Substitutions in a minibinder against an AbrB family transcriptional regulator

The target is an AbrB family transcriptional regulator from Paraburkholderia, or possibly one domain of it.

Target sequence: MKRVYQYKGFQIDVELEPVFTPGTGVKLKAPKGFLVVVQVKTATTGVPLFAPLRLTGDRMNPFPTEAEALMAGFTAGQRMIDDTATV

Starting binder sequence: SPFSLVRAFREAARAARRSGEPRVSLPIFRIGNTIVYFEMSRRDFRKLKRALRRAPPGERERALKAAVYALMREN

In silico complex, binder last:
Amino acid sequence: MKRVYQYKGFQIDVELEPVFTPGTGVKLKAPKGFLVVVQVKTATTGVPLFAPLRLTGDRMNPFPTEAEALMAGFTAGQRMIDDTATV
Amino acid sequence: SPFSLVRAFREAARAARRSGEPRVSLPIFRIGNTIVYFEMSRRDFRKLKRALRRAPPGERERALKAAVYALMREN
């Protein structure tokens, strides 16, 4: 799943990678959590500002829900943009 | 305790010596329970070590952060 956000003239792409318990060969399965990849681009040209960044929850654990993972990705993207403006 | 990029760097250096992995994942900041990582080559990780050694003791956190952001922009 991928969500696209706008912030201060930049585009924040948040992509979720579902994590599954090893050996789950059952057709109906729920992921145990989500990892996140964030990319920040200029809104007008689509030029990436940074290499893609990976996010985990505390202690390198996946995020337990899609909503939590998406919020973390958006918040991290905002922080990256704000840090660039002040560095 | 607050996030320290220098501490994160030293931890990553220790892990890299043990693992033999060709790439190094460096925590670059924390937002609540979220940890943000930048993955880099061992060659780029060595550039960070040099930046850290060149920095005055009181400037190491800032110098390392600047070096990390420079690498992120280059890639």

All structures here are predictions, and every verdict on binding is computed from their interfaces rather than measured.

1. R73K is predicted to be neutral. In the binder's third helix, arginine and lysine both lie against target F50. Each has a long aliphatic stem, which probably matters more to this aromatic ring than the form of the charged tip. The starting design remains the incumbent, the best design so far.

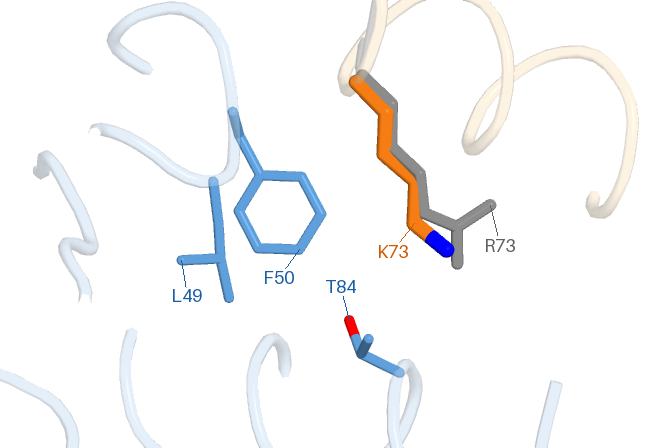
R73K near target L49, F50 and T84, with the old side chain gray, the new one orange and target residues blue. Only one of the repeated predictions is pictured each time, with dashes for its possible hydrogen bonds; only those that persist from model to model count as bonds in the text.

2. For R30K, in the binder's first strand, the prediction is also neutral. Arginine forms a salt bridge with target D58, whereas lysine finds no lasting partner, and binder M72 loses contact with target M80. The bridge appears dispensable in this setting. The incumbent stays.

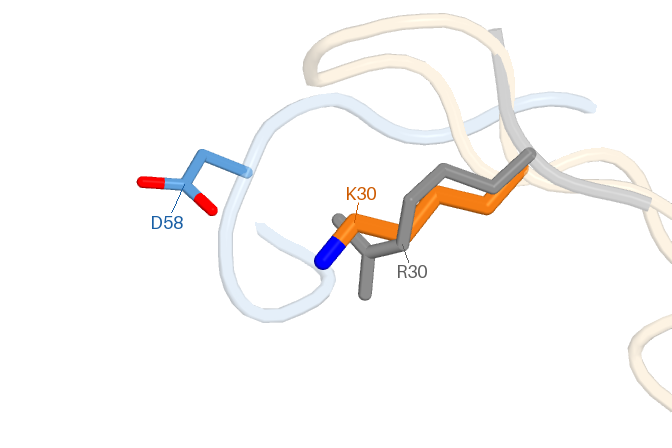
R30K beside target D58.

3. T34S+K65A is predicted to be strongly deleterious. In the incumbent, T34 of the second strand nestles against target L55 and F63, and K65 of the third helix pairs with target D83. Serine lacks threonine's methyl group, and alanine cannot form a salt bridge. The variant cannot be placed reliably on the target, and either substitution, or both, could be responsible.

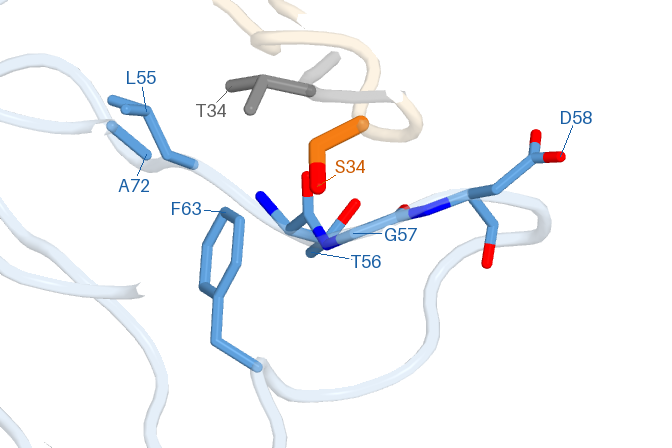
T34S, with the variant laid onto the earlier design's pose, near target L55, T56, G57, D58, F63 and A72.

4. N33L makes no appreciable predicted difference and is not kept. In the loop between the binder's first two strands, leucine rests against target D58 and forms a backbone hydrogen bond with it, just as asparagine does. A bond between main chains needs no polar side chain, which may explain the tolerance.

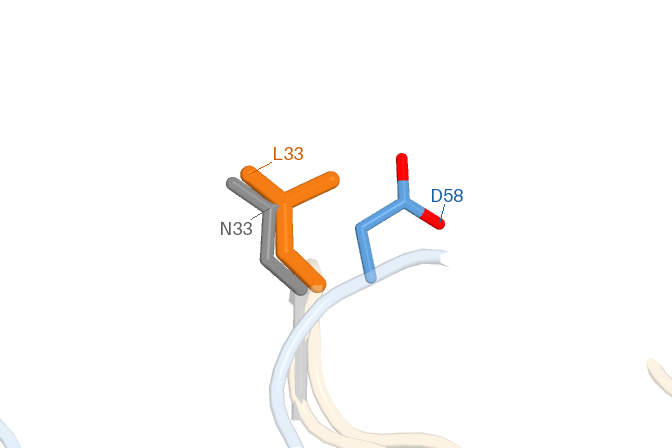
N33L beside target D58.

5. Lengthening the binder's last residue, through N75Q, is predicted to be neutral. Asparagine only grazes target A51, while glutamine settles against it. A small contact at a presumably mobile chain end seems to be worth little, and the incumbent stands.

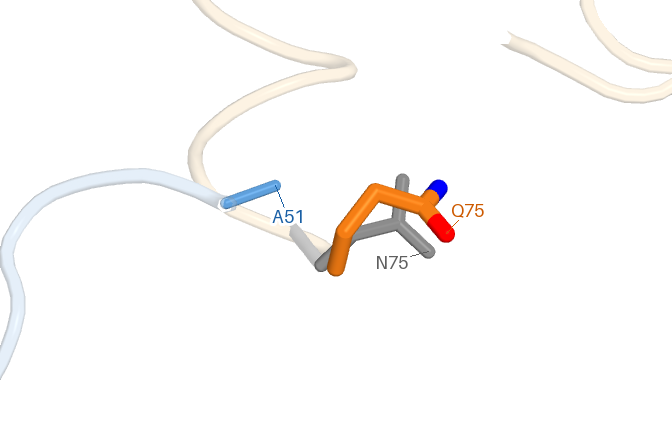
N75Q beside target A51.

6. I35V+R73K leaves predicted binding essentially unchanged. In the binder's second strand, valine preserves isoleucine's backbone hydrogen bond with target T56, and both are β-branched residues well suited to a strand. K73 again meets target F50, while binder M72 slips away from target M80. Neither substitution is retained.

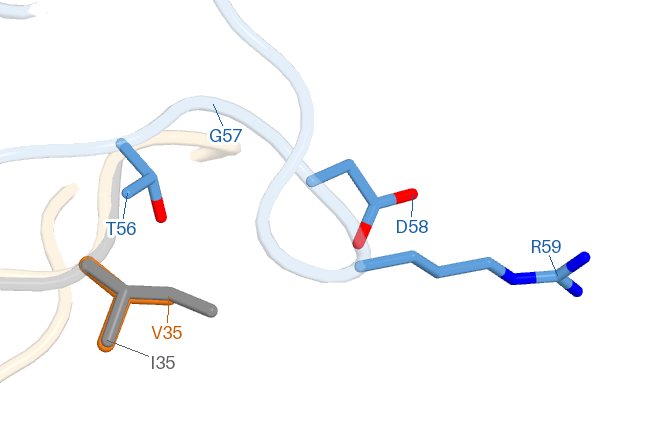
I35V near target T56, G57, D58 and R59.

7. F38D is predicted to be deleterious. Aspartate still touches target L53 from the binder's second strand, but offers a charge where phenylalanine offers a nonpolar ring, probably a poor match for leucine. Other binder contacts shift too: N33 loses its hold on target D58, and I31 parts from target R79, although R30 gains a hydrogen bond to R79 involving the backbone. The starting design is still the incumbent.

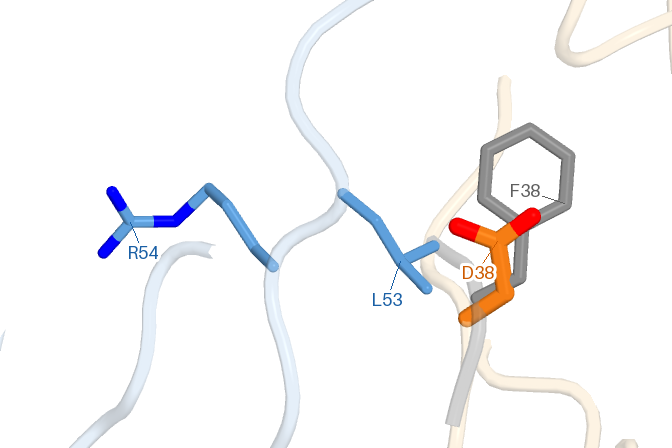
F38D near target L53 and R54, with the old binder laid onto the new pose.

8. M72L, in the binder's third helix, is predicted to be strongly beneficial. Leucine keeps methionine's contact with target F50 and its backbone hydrogen bond with target A51, but gives up target L53 and M80. Elsewhere, binder Y37 gains a hydrogen bond to target T56 and binder Y69 reaches target T84, while binder F38 leaves L53. The shorter, less flexible side chain may let the binder seat better, though the contacts alone do not explain so large a gain. This variant becomes the incumbent.

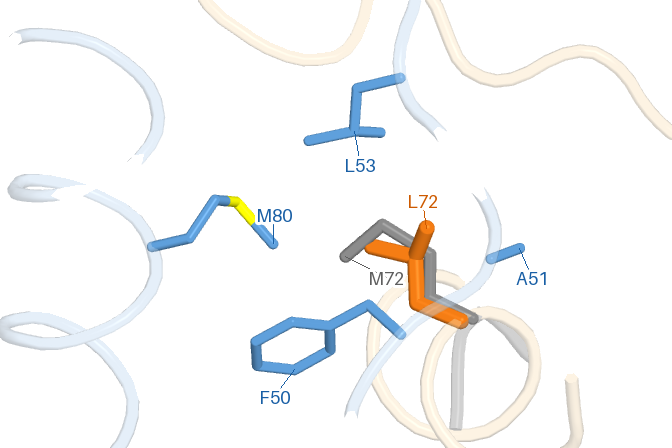
M72L among target F50, A51, L53 and M80.

9. The prediction for N33R is deleterious. Arginine retains the loop's contact and backbone hydrogen bond with target D58, yet forms no salt bridge with it. Binder R30 loses its own bridge to D58 and binder Y37 its hydrogen bond to target T56, although binder L72 gains target L53. Since leucine is tolerated here in round 4, the new charge may be unsettling its surroundings; the lost bridge alone is an unlikely cause, given round 2. The incumbent holds.

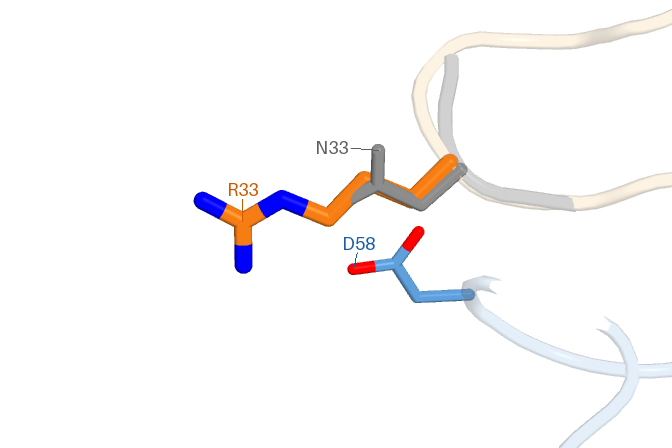
N33R beside target D58.

10. Together, I28D+E39F are predicted to be severely deleterious. In the incumbent, I28 of the first strand only brushes target L53, and E39 of the second only brushes target R54. The variant puts a charge near the leucine, removes an acid near the arginine, and yields no dependable binding mode. Such light contacts hardly account for this. Disruption of the binder's own sheet is possible, but neither substitution can be singled out.

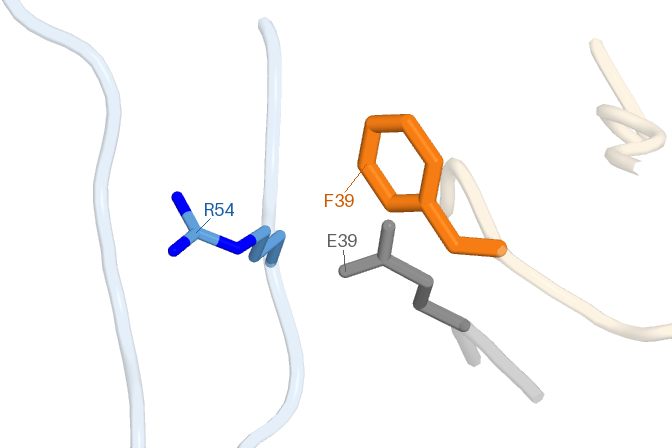
E39F beside target R54.

11. I31V is predicted to be strongly deleterious. From the binder's first strand, isoleucine lies along a target helix at T75, A76 and R79; valine, a carbon shorter, misses A76. Binder Y37 loses its packing against target R54 and its hydrogen bond to target T56, and binder N33 no longer rests on target D58. New contacts of binder Y37, F38 and Y69, with target M60, L53 and F50 respectively, do not compensate. In this background, the shorter side chain appears to alter how the sheet sits. The incumbent is unchanged.

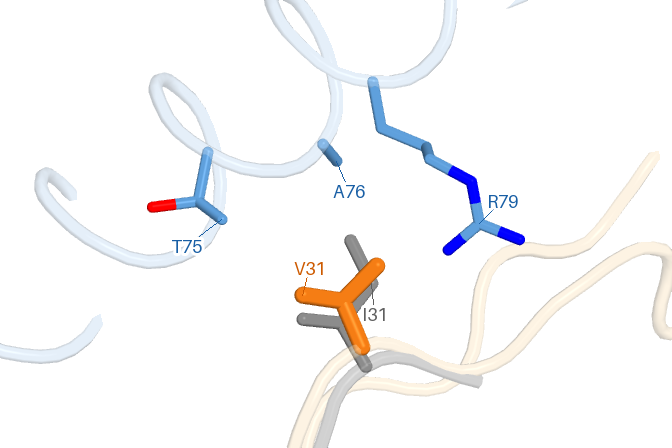
I31V against target T75, A76 and R79.

12. E39D+L72A proves deleterious in the prediction. Binder D39 now leans on target R54 and forms a salt bridge with it. Alanine at binder position 72 keeps the contact with target F50 and the backbone bond with target A51, while binder I31 loses target A76. Reduced nonpolar bulk may outweigh the new bridge, but the two effects cannot be separated. The pair is discarded.

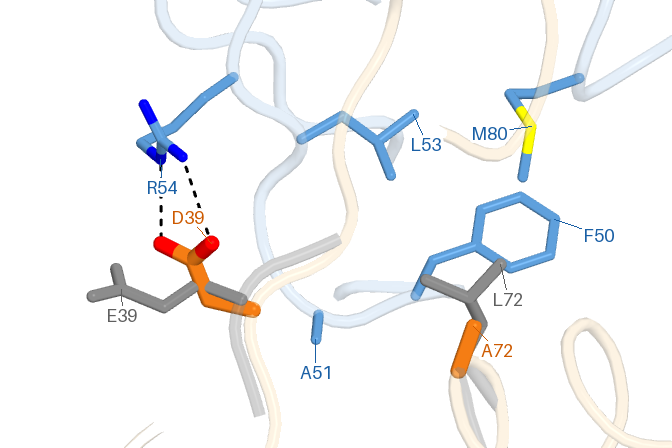
L72A and E39D near target F50, A51, L53, R54 and M80.

13. K49R, in the binder's second helix, is predicted to be neutral. Neither residue makes persistent contact with the target, and the positive charge is conserved, so the interface has little reason to respond. The incumbent remains.

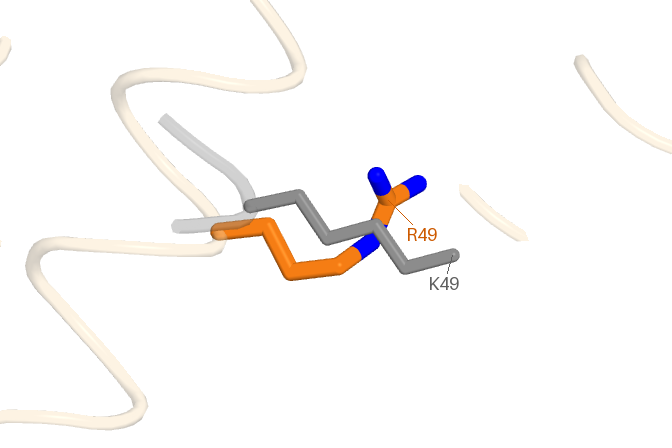
K49R, with no target residue close enough to be drawn.

14. Y37W is predicted to be beneficial. In the binder's second strand, tryptophan preserves tyrosine's backbone hydrogen bond with target R54, its packing against R54 and T56, and a hydrogen bond to T56. It also reaches target M60. Binder F38 and L72 regain target L53, and binder Y69 regains target F50. The broader ring plausibly covers this face of the target strand more fully. The new incumbent carries M72L+Y37W.

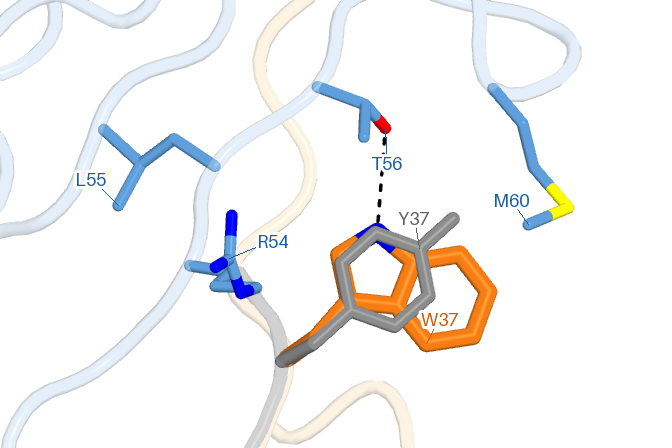
Y37W near target R54, L55, T56 and M60.

15. With W37D, the predicted effect is strongly deleterious. Aspartate makes only glancing contact with target L53, R54 and T56, and the ring's packing and the position's hydrogen bonds disappear. Binder R30 also loses its bridge to target D58, while binder K65 moves away from the like charge of target R79. An acid near R54 might seem attractive, but aromatic surface appears to matter more, perhaps by steadying the strand pairing. W37 stays.

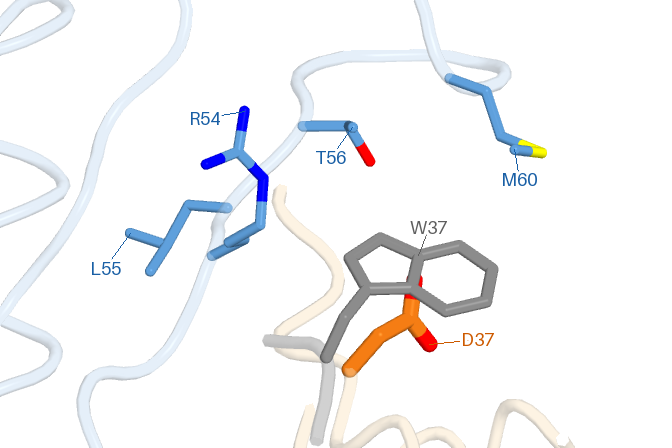
W37D near target R54, L55, T56 and M60.

16. I31V+V36A is predicted to be beneficial. Binder V31 again touches target T75 and R79 but not A76. In the binder's second strand, V36 sits against target L53 and L55, whereas alanine only skims these and R54. Binder F29 now reaches target L53 and binder T34 reaches target A72, while binder L72 leaves L53. Smaller side chains may let their neighbours settle closer. The contrast with round 11 shows that the effect of I31V depends on context, but both W37 and A36 are new since then, and V36A is never tested alone. The pair is kept.

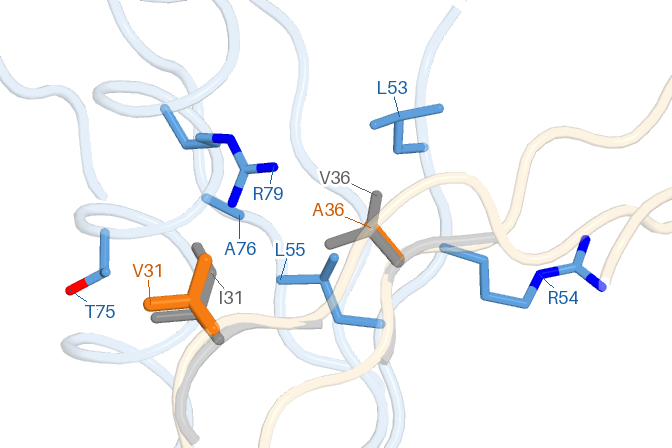
I31V and V36A near target L53, R54, L55, T75, A76 and R79.

The best design overall carries I31V+V36A+Y37W+M72L. Its modelled interface is confident, and it is predicted to bind far better than the starting design.

Final binder sequence: SPFSLVRAFREAARAARRSGEPRVSLPIFRVGNTIAWFEMSRRDFRKLKRALRRAPPGERERALKAAVYALLREN

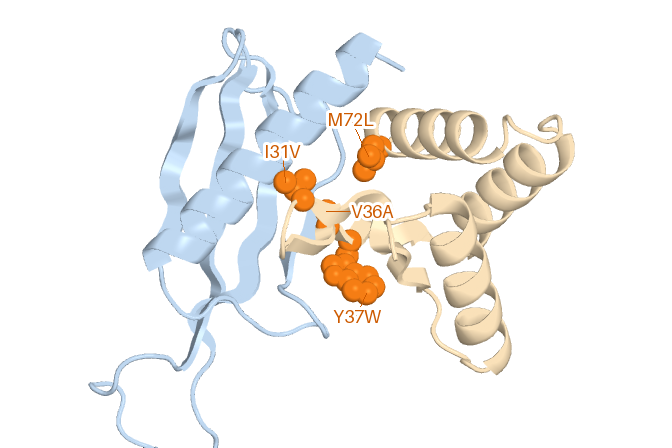
The whole final complex, with the target pale blue, the binder pale orange and side chains that differ from the start as orange spheres.

Against this target, the predictions favor a binder that pairs a strand with the target's own and covers the adjoining nonpolar surface. Backbone hydrogen bonds run from binder positions 33, 35 and 37 to target D58, T56 and R54. Position 33 accepts asparagine or leucine, and position 35 isoleucine or valine. Position 37 is best served by a large aromatic residue, with tryptophan preferred to tyrosine.

Nonpolar side chains at binder positions 28, 29 and 38 gather around target L53. F29 and V31 lie along the target helix bearing T75 and R79, and T34 meets target L55, F63 and A72. Valine at binder position 31 is favored only in the company of A36 and W37.

From the binder's third helix, leucine is preferred to methionine at position 72, beside target F50 and A51, and either arginine or lysine serves at 73. Binder Y69 covers target F50, M80 and T84 and hydrogen-bonds to D83, which also pairs with binder K65; neither Y69 nor K65 is tested alone.

The predictions disfavor aspartate at binder positions 37 and 38, arginine at 33, and the pairs T34S+K65A, I28D+E39F and E39D+L72A. They point to well-fitted nonpolar surfaces around the paired strands as more valuable than any extra charge or contact.